Q: The target is a DUF4358 domain-containing protein from Ezakiella: MRKTALILAILLGLFTLGCGNKTANNPEDKAEDKAENQAEDKSEKPAEKPAKTIDEIFQLAKDNMDTATMDDSDSDMLSLVIGLDESLYDEYKYMYPETNLNNNQILVIKGSDKKALKDALDKFLKNQIELYSSYLPAEAEKLRAAEVFEVDDYVVLLVGDTKEEVQKSKAEIIK

The starting design is a 77-residue minibinder: SEELLNEVERFAAKVEGDGTQVDANMRELKKLGWRLNNLQVAKKGDGAADPDEIARIDRLLARLDRVKAILEAEAAQ

Modelled complex:
Amino acid sequence: MRKTALILAILLGLFTLGCGNKTANNPEDKAEDKAENQAEDKSEKPAEKPAKTIDEIFQLAKDNMDTATMDDSDSDMLSLVIGLDESLYDEYKYMYPETNLNNNQILVIKGSDKKALKDALDKFLKNQIELYSSYLPAEAEKLRAAEVFEVDDYVVLLVGDTKEEVQKSKAEIIK
Amino acid sequence: SEELLNEVERFAAKVEGDGTQVDANMRELKKLGWRLNNLQVAKKGDGAADPDEIARIDRLLARLDRVKAILEAEAAQ
């Protein structure tokens, strides 16, 4: 395993201060992100665009985010890092963080119940925010700025360095 | 958490005694390492955490690094 990233060990002695970003991670935030066109149109207008493939969505995410701390060579990491129930999905592409000291990651995932997938990913983000808030508050801020959204048949999770980077990547994916 | 630390110790001892089964042991190493790293993050963020427990976690992480080196050496022959 020639590039198994070794550790590690950047110790941040930051104090635990609650960040005012909690409301940004509420389900309302996700609903607002989903309504970026400001229309609650049911998308019954087929004049839009052809559906994207999982590979297209995944490549768009990778092209518009810094992936230097991510890897995709190990197929076990979705279960290990996020812990999704395998019955929830039938295909995915995952750039997982090389260490747990950097939460940057990209998931594109499909299953029969997109709401259940979104709910599971929202719960993952909430748990990670709680885990990192005391020890690595800068990571908790990145997790608060993360996005979980639908595109065609897929649900996408983006965790990046900044809210601006994540929003840019999301905008490219949903075009 | 005591159960996870004991599990890591048993796994490390197993590989130190027999470094074959490289693929299966590398998968278990990654799983235990990830779980132990998450425990480390949680404990270092807990102001009431026992410093001896943190030191034990750190030693086991270092031990898993040595186990990884054993498996990598076995894979290279």

Where is the site?

A: It spans the target's helical residues D76, M77, L80, V81, Q128, L131, Y132, S134 and Y135, strand residues D71, D72, Y96 and P97, and loop residues D74, E98, N100 and L101. All structures and outcomes here are computed predictions, with nothing measured in an assay. Each candidate is compared with the baseline, the best design so far.

Q: What does V to W at position 41, in the binder's second helix, do?

A: The starting design has no reliable pose, so V41 has no known partners. The candidate comes out behind in the prediction and is dropped. Its pose is uncertain too, so contacts cannot explain why.

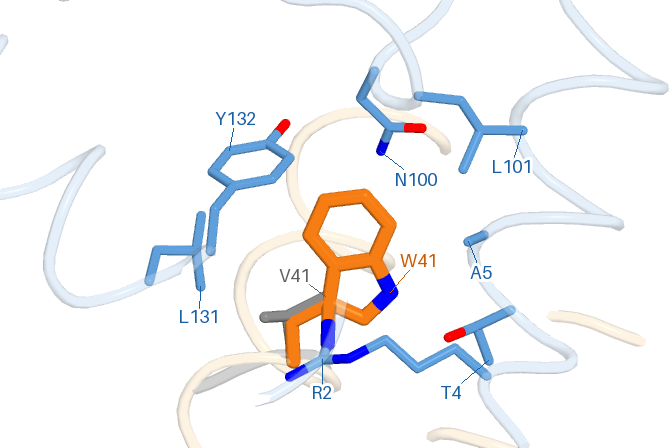
V to W at position 41 near target L101, L131 and Y132, with the old binder overlaid on the new pose (old side chain gray, new orange, target blue). In every panel, a dashed line is a polar contact in that particular model; the text counts only contacts that most of the models share.

Q: And A to S at position 13, in the first helix, with W to Y at position 34, in the second?

A: Neither old residue has a dependable placement on the target. This pair comes out ahead in the prediction and becomes the baseline. Y34 rests against target L80 and V81 and hydrogen bonds to the V81 backbone, while S13 makes no lasting contact. Tyrosine's ring plausibly suits that hydrophobic patch, though neither mutation is tested alone.

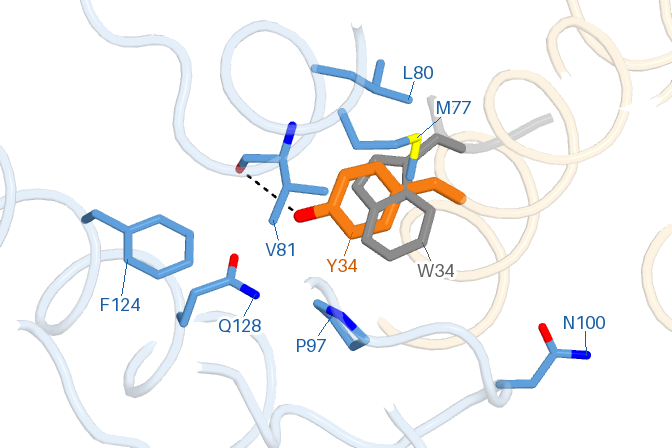
W to Y at position 34, with target M77, L80, V81 and P97.

Q: What about N to L at position 38 and K to R at position 44?

A: Both are in the second helix, N38 lying against target L131 and K44 against Y135. In the prediction the candidate comes out behind, so the baseline stays. The pose shifts, with L38 meeting target N100 and R44 packing against Y135 and hydrogen bonding to it. Leucine may lack a polar group useful here, but either mutation could be responsible.

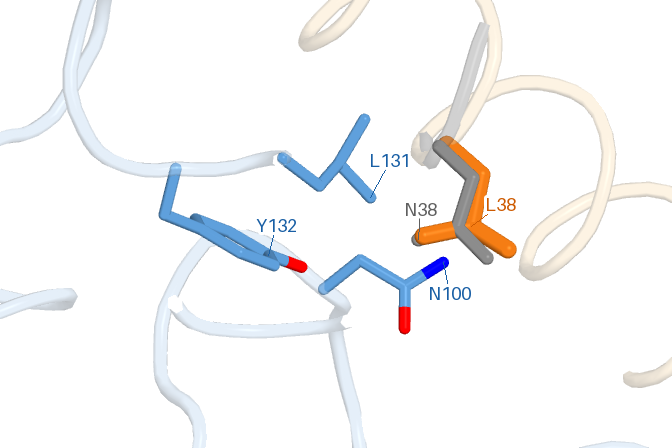
N to L at position 38, with target N100, L131 and Y132.

Q: How does A to E at position 24 fare with N to Q at position 38?

A: A24, also in the second helix, has no steady partner, and N38 touches target L131. The candidate comes out far ahead in the prediction, and both mutations carry forward. Q38 keeps L131 and hydrogen bonds to target Q128 and Y132, while binder N37 gains a hydrogen bond to N100. E24 makes no stable contact. Glutamine's extra carbon probably brings its amide within reach, though E24 may contribute indirectly.

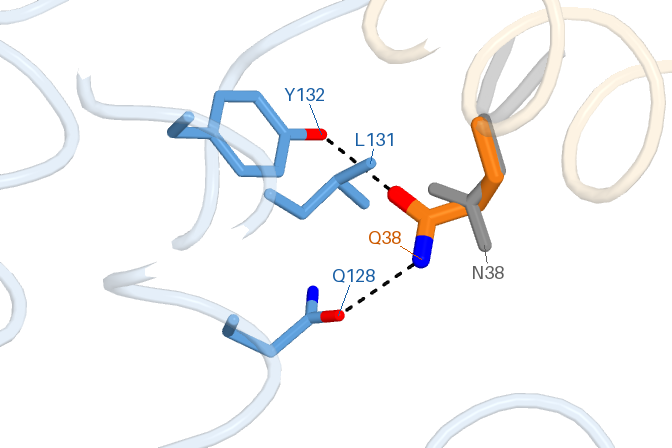
N to Q at position 38, with target Q128, L131 and Y132.

Q: What follows from N to T at position 37 and Q to R at position 38?

A: N37 hydrogen bonds to target N100 and lies against it and L101. Q38 bonds to Q128 and Y132 and touches L131. The pair comes out far behind in the prediction and is discarded. T37 keeps the N100 bond, but R38 bonds to the L80 backbone in a shifted pose. New contacts from binder K30 to M77 and Y34 to N100 apparently cannot compensate. Arginine may fit poorly where the amide sat.

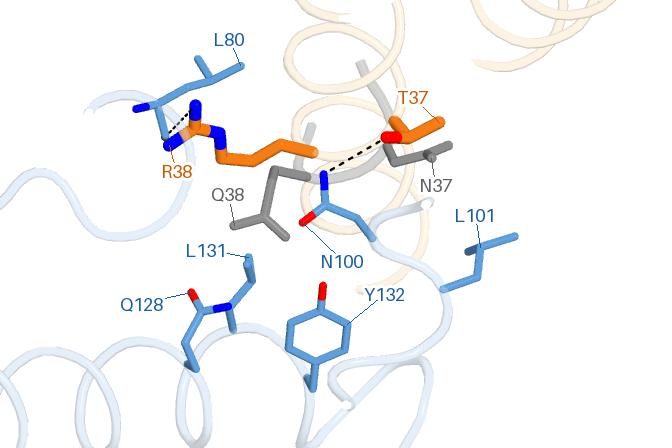
Q to R at position 38 and N to T at position 37, with target L80, N100, Q128 and Y132.

Q: Suppose the mutations are Y to W at position 34 and A to D at position 48?

A: Y34 covers target L80 and V81, while A48, in a binder loop, has no regular partner. The prediction has this candidate come out far behind. W34 keeps both contacts and adds P97, D48 finds no steady partner, and binder N37 loses its bond to N100. The larger ring may disturb its neighbors, although the aspartate could also matter.

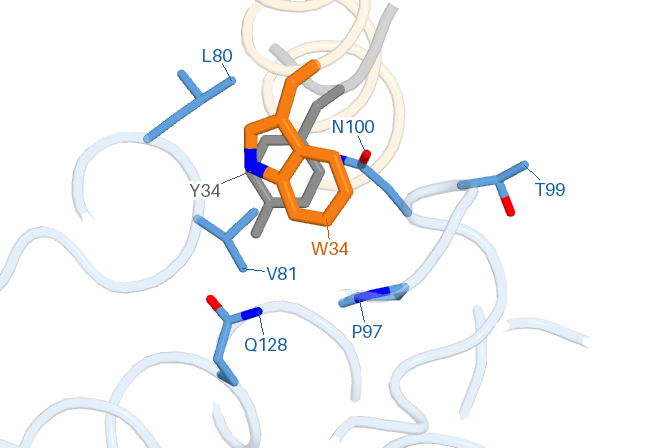
Y to W at position 34, with target L80, V81, P97 and N100.

Q: What about V to M at position 41 alone?

A: V41 nestles against target L131, Y132 and Y135. With methionine, the design comes out far behind in the prediction, and no trustworthy pose remains. Both side chains are hydrophobic, so shape is the likely issue: this spot seems to suit compact valine better than a longer chain.

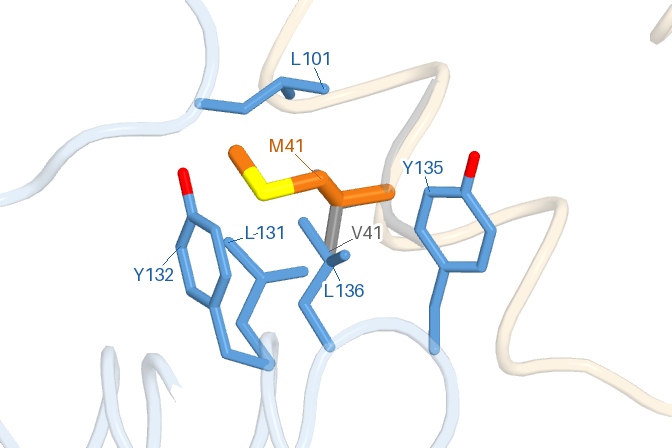
V to M at position 41, overlaid on the baseline pose near target L131, Y132 and Y135.

Q: And K to R at position 30 with K to S at position 44?

A: K30, in the second helix, forms a salt bridge with target D71 and hydrogen bonds to S73 and Y96. K44 lies along Y135 and hydrogen bonds to it. Together the mutations come out far behind in the prediction. R30 pairs with D74 instead, and S44 touches Y135 without the bond. Keeping the charge evidently need not keep the partner, though either loss could explain the result.

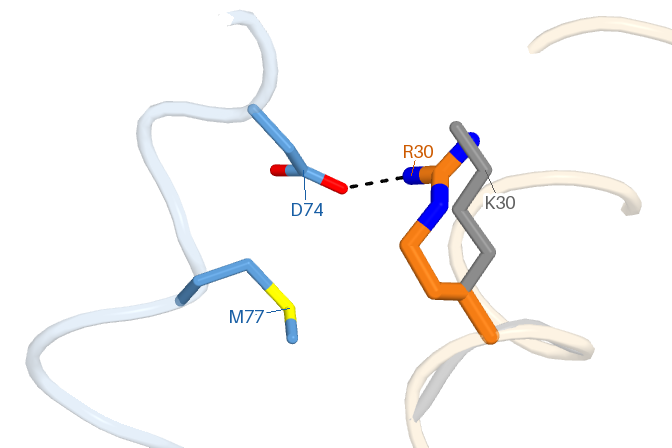
K to R at position 30 near target D74 and M77, with the old binder overlaid on the new pose.

Q: What happens with K to F at position 31 and N to H at position 37?

A: K31 lies against target D76 and L80, forming a salt bridge with D76. N37 touches N100 and L101 and bonds to N100. This candidate comes out far behind in the prediction and has no dependable pose. Phenylalanine cannot pair with an aspartate, and histidine may crowd the target loop, but their effects cannot be separated.

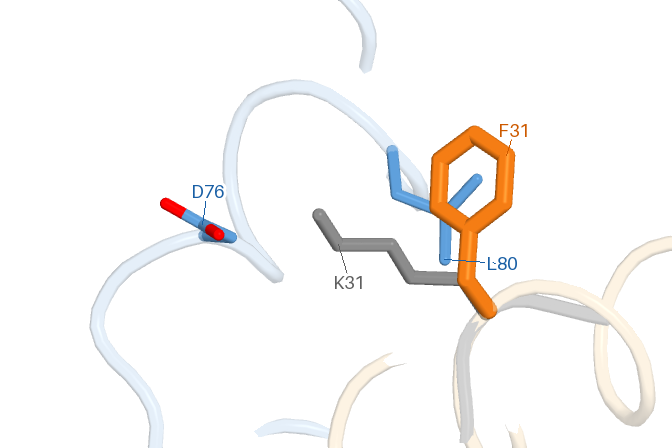
K to F at position 31, overlaid on the baseline pose near target D76 and L80.

Q: How about G to K at position 33?

A: G33, in the second helix, has no consistent target contact. Lysine comes out ahead in the prediction and joins the baseline. K33 forms a salt bridge with target E98 and hydrogen bonds to its backbone, while binder K30 loses its bond to S73. The gain probably comes from reaching that acidic loop residue, and replacing glycine may also steady the helix.

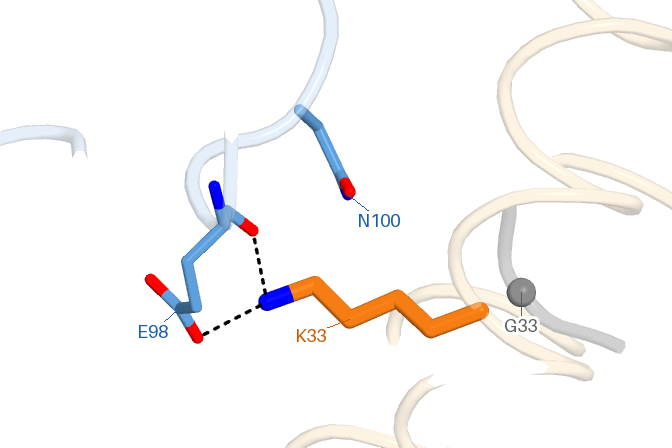
G to K at position 33, with target E98 and N100.

Q: What of K to V at position 30 with Y to A at position 34?

A: K30 pairs with target D71 and rests on Y96, and Y34 covers L80 and V81. In the prediction, the candidate comes out far behind. It cannot be placed with confidence, perhaps because it gives up a salt bridge and a broad hydrophobic contact at once.

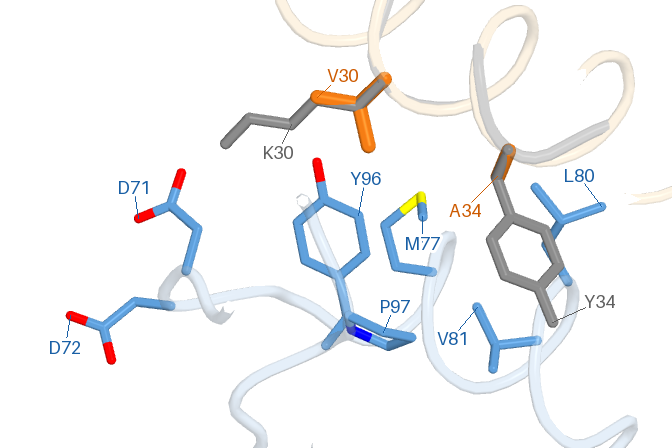
K to V at position 30 and Y to A at position 34, overlaid on the baseline pose near target D71, L80, V81 and Y96.

Q: And N to S at position 37?

A: N37 now packs against target N100 and L101 and hydrogen bonds to Y132 and the L101 backbone. Serine comes out about level in the prediction, so the baseline keeps asparagine. S37 only grazes N100 and L101, and binder K33 loses its bond to the E98 backbone. Those hydrogen bonds therefore seem dispensable, at least with a small residue here.

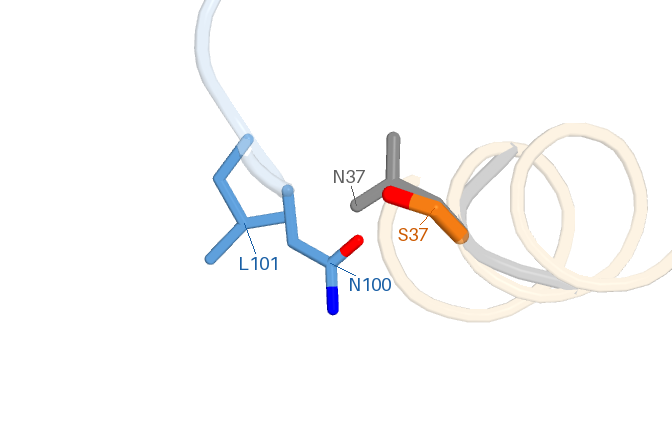
N to S at position 37 near target N100 and L101, with the old binder overlaid on the new pose.

Q: What does N to Y at position 37 do alongside K to L at position 68?

A: N37 has those same contacts with target N100, L101 and Y132. K68, in the third helix, forms a salt bridge with E98. The pair comes out far behind in the prediction. Y37 packs against the loop without hydrogen bonding, and L68 has no steady partner. Binder K31 gains packing against D76, but K30 loses D71 and Y96, and K33 its backbone bond. Since serine is tolerated, bulk at 37 or the missing charge at 68 is the likelier cause.

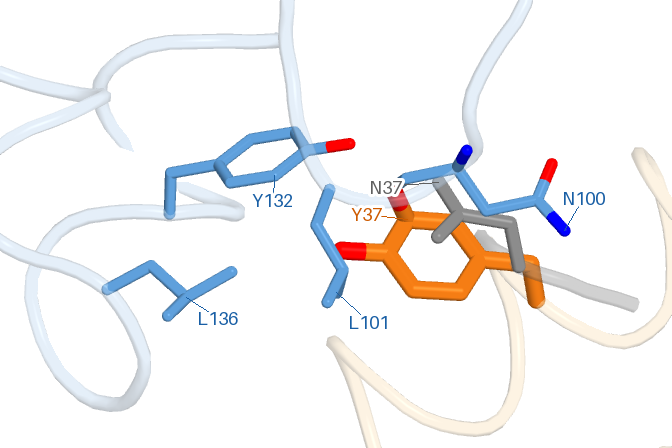
N to Y at position 37, with target N100, L101 and Y132.

Q: How about R to W at position 35 with K to Y at position 68?

A: R35 leans on target L80 from the second helix, and K68 pairs with E98. These mutations come out far behind in the prediction. W35 still touches L80, but Y68 makes no lasting contact and the pose moves. Binder R27 and K31 gain packing against D74 and D76, while K30 loses Y96 and K33 loses E98. Both candidates lacking K68 suffer, suggesting its charge matters, though each carries another mutation.

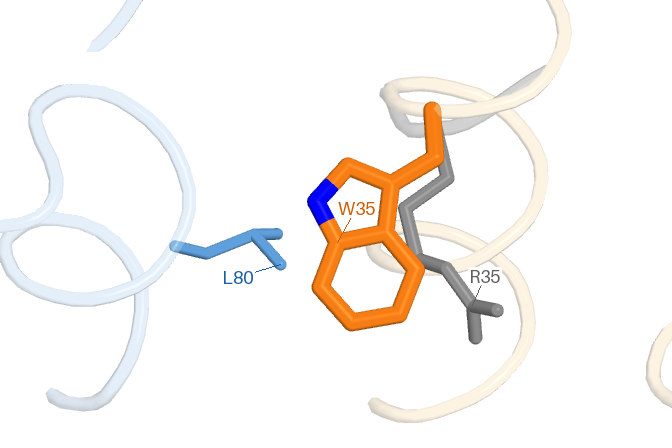
R to W at position 35, with target L80.

Q: And A to S at position 42?

A: A42, in the second helix, just brushes target L131. The prediction is essentially unchanged, and alanine stays. S42 is equally peripheral, so its hydroxyl probably has little to gain or disturb.

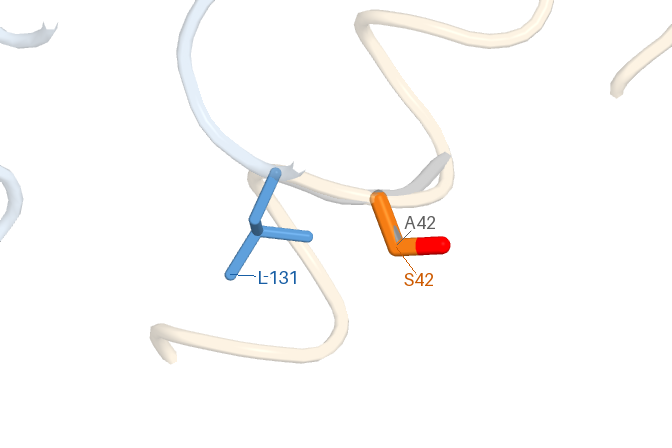
A to S at position 42, with target L131.

Q: What about K to N at position 30 with V to F at position 41?

A: K30 engages target D71 and Y96, and V41 sits against L131, Y132 and Y135. The candidate comes out far behind in the prediction, with no reliable pose. Asparagine removes the charge, and phenylalanine probably overfills the valine's spot, consistent with methionine and tryptophan there. Either could suffice.

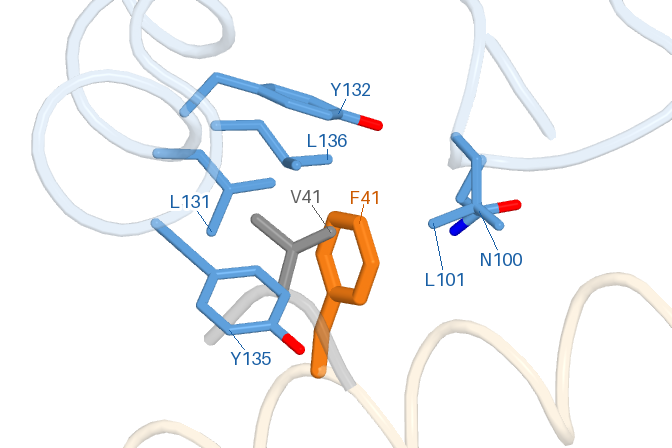
V to F at position 41, with target L101, L131, Y132 and Y135.

Q: Which design is best overall?

A: It carries S13, E24, K33, Y34 and Q38, and comes out far ahead of the start in the prediction, with a confidently modelled interface: SEELLNEVERFASKVEGDGTQVDENMRELKKLKYRLNQLQVAKKGDGAADPDEIARIDRLLARLDRVKAILEAEAAQ

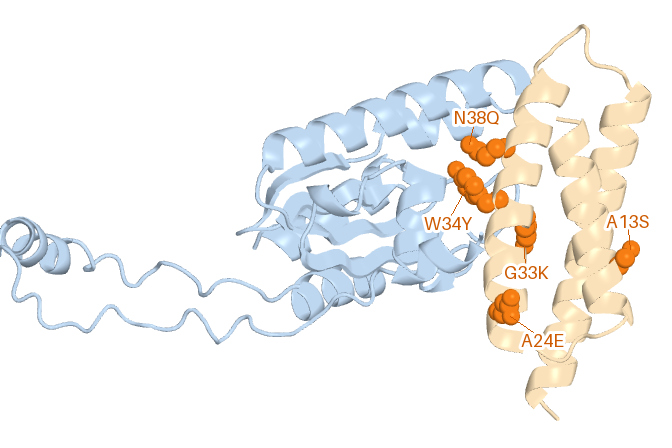
The final complex, with the target pale blue, the binder pale orange and the side chains that differ from the start as orange spheres.

Q: What does this target want from a binder?

A: The predictions favor one helix that matches both charged and hydrophobic patches. Binder lysines 30, 31 and 33 meet target D71, D76 and E98, with K68 joining at E98 from the third helix. Tyrosine at 34 covers L80 and V81, aided by R35 at L80. Glutamine at 38 bonds to Q128 and Y132, compact valine at 41 fits against L131, Y132 and Y135, and lysine at 44 bonds to Y135. Position 37 accepts asparagine or serine, and 42 alanine or serine.

The predictions disfavor larger side chains at 41. They also argue against rings at 37 and replacing Y34, Q38 or the lysines at 30, 31, 44 and 68, though that evidence comes from paired mutations.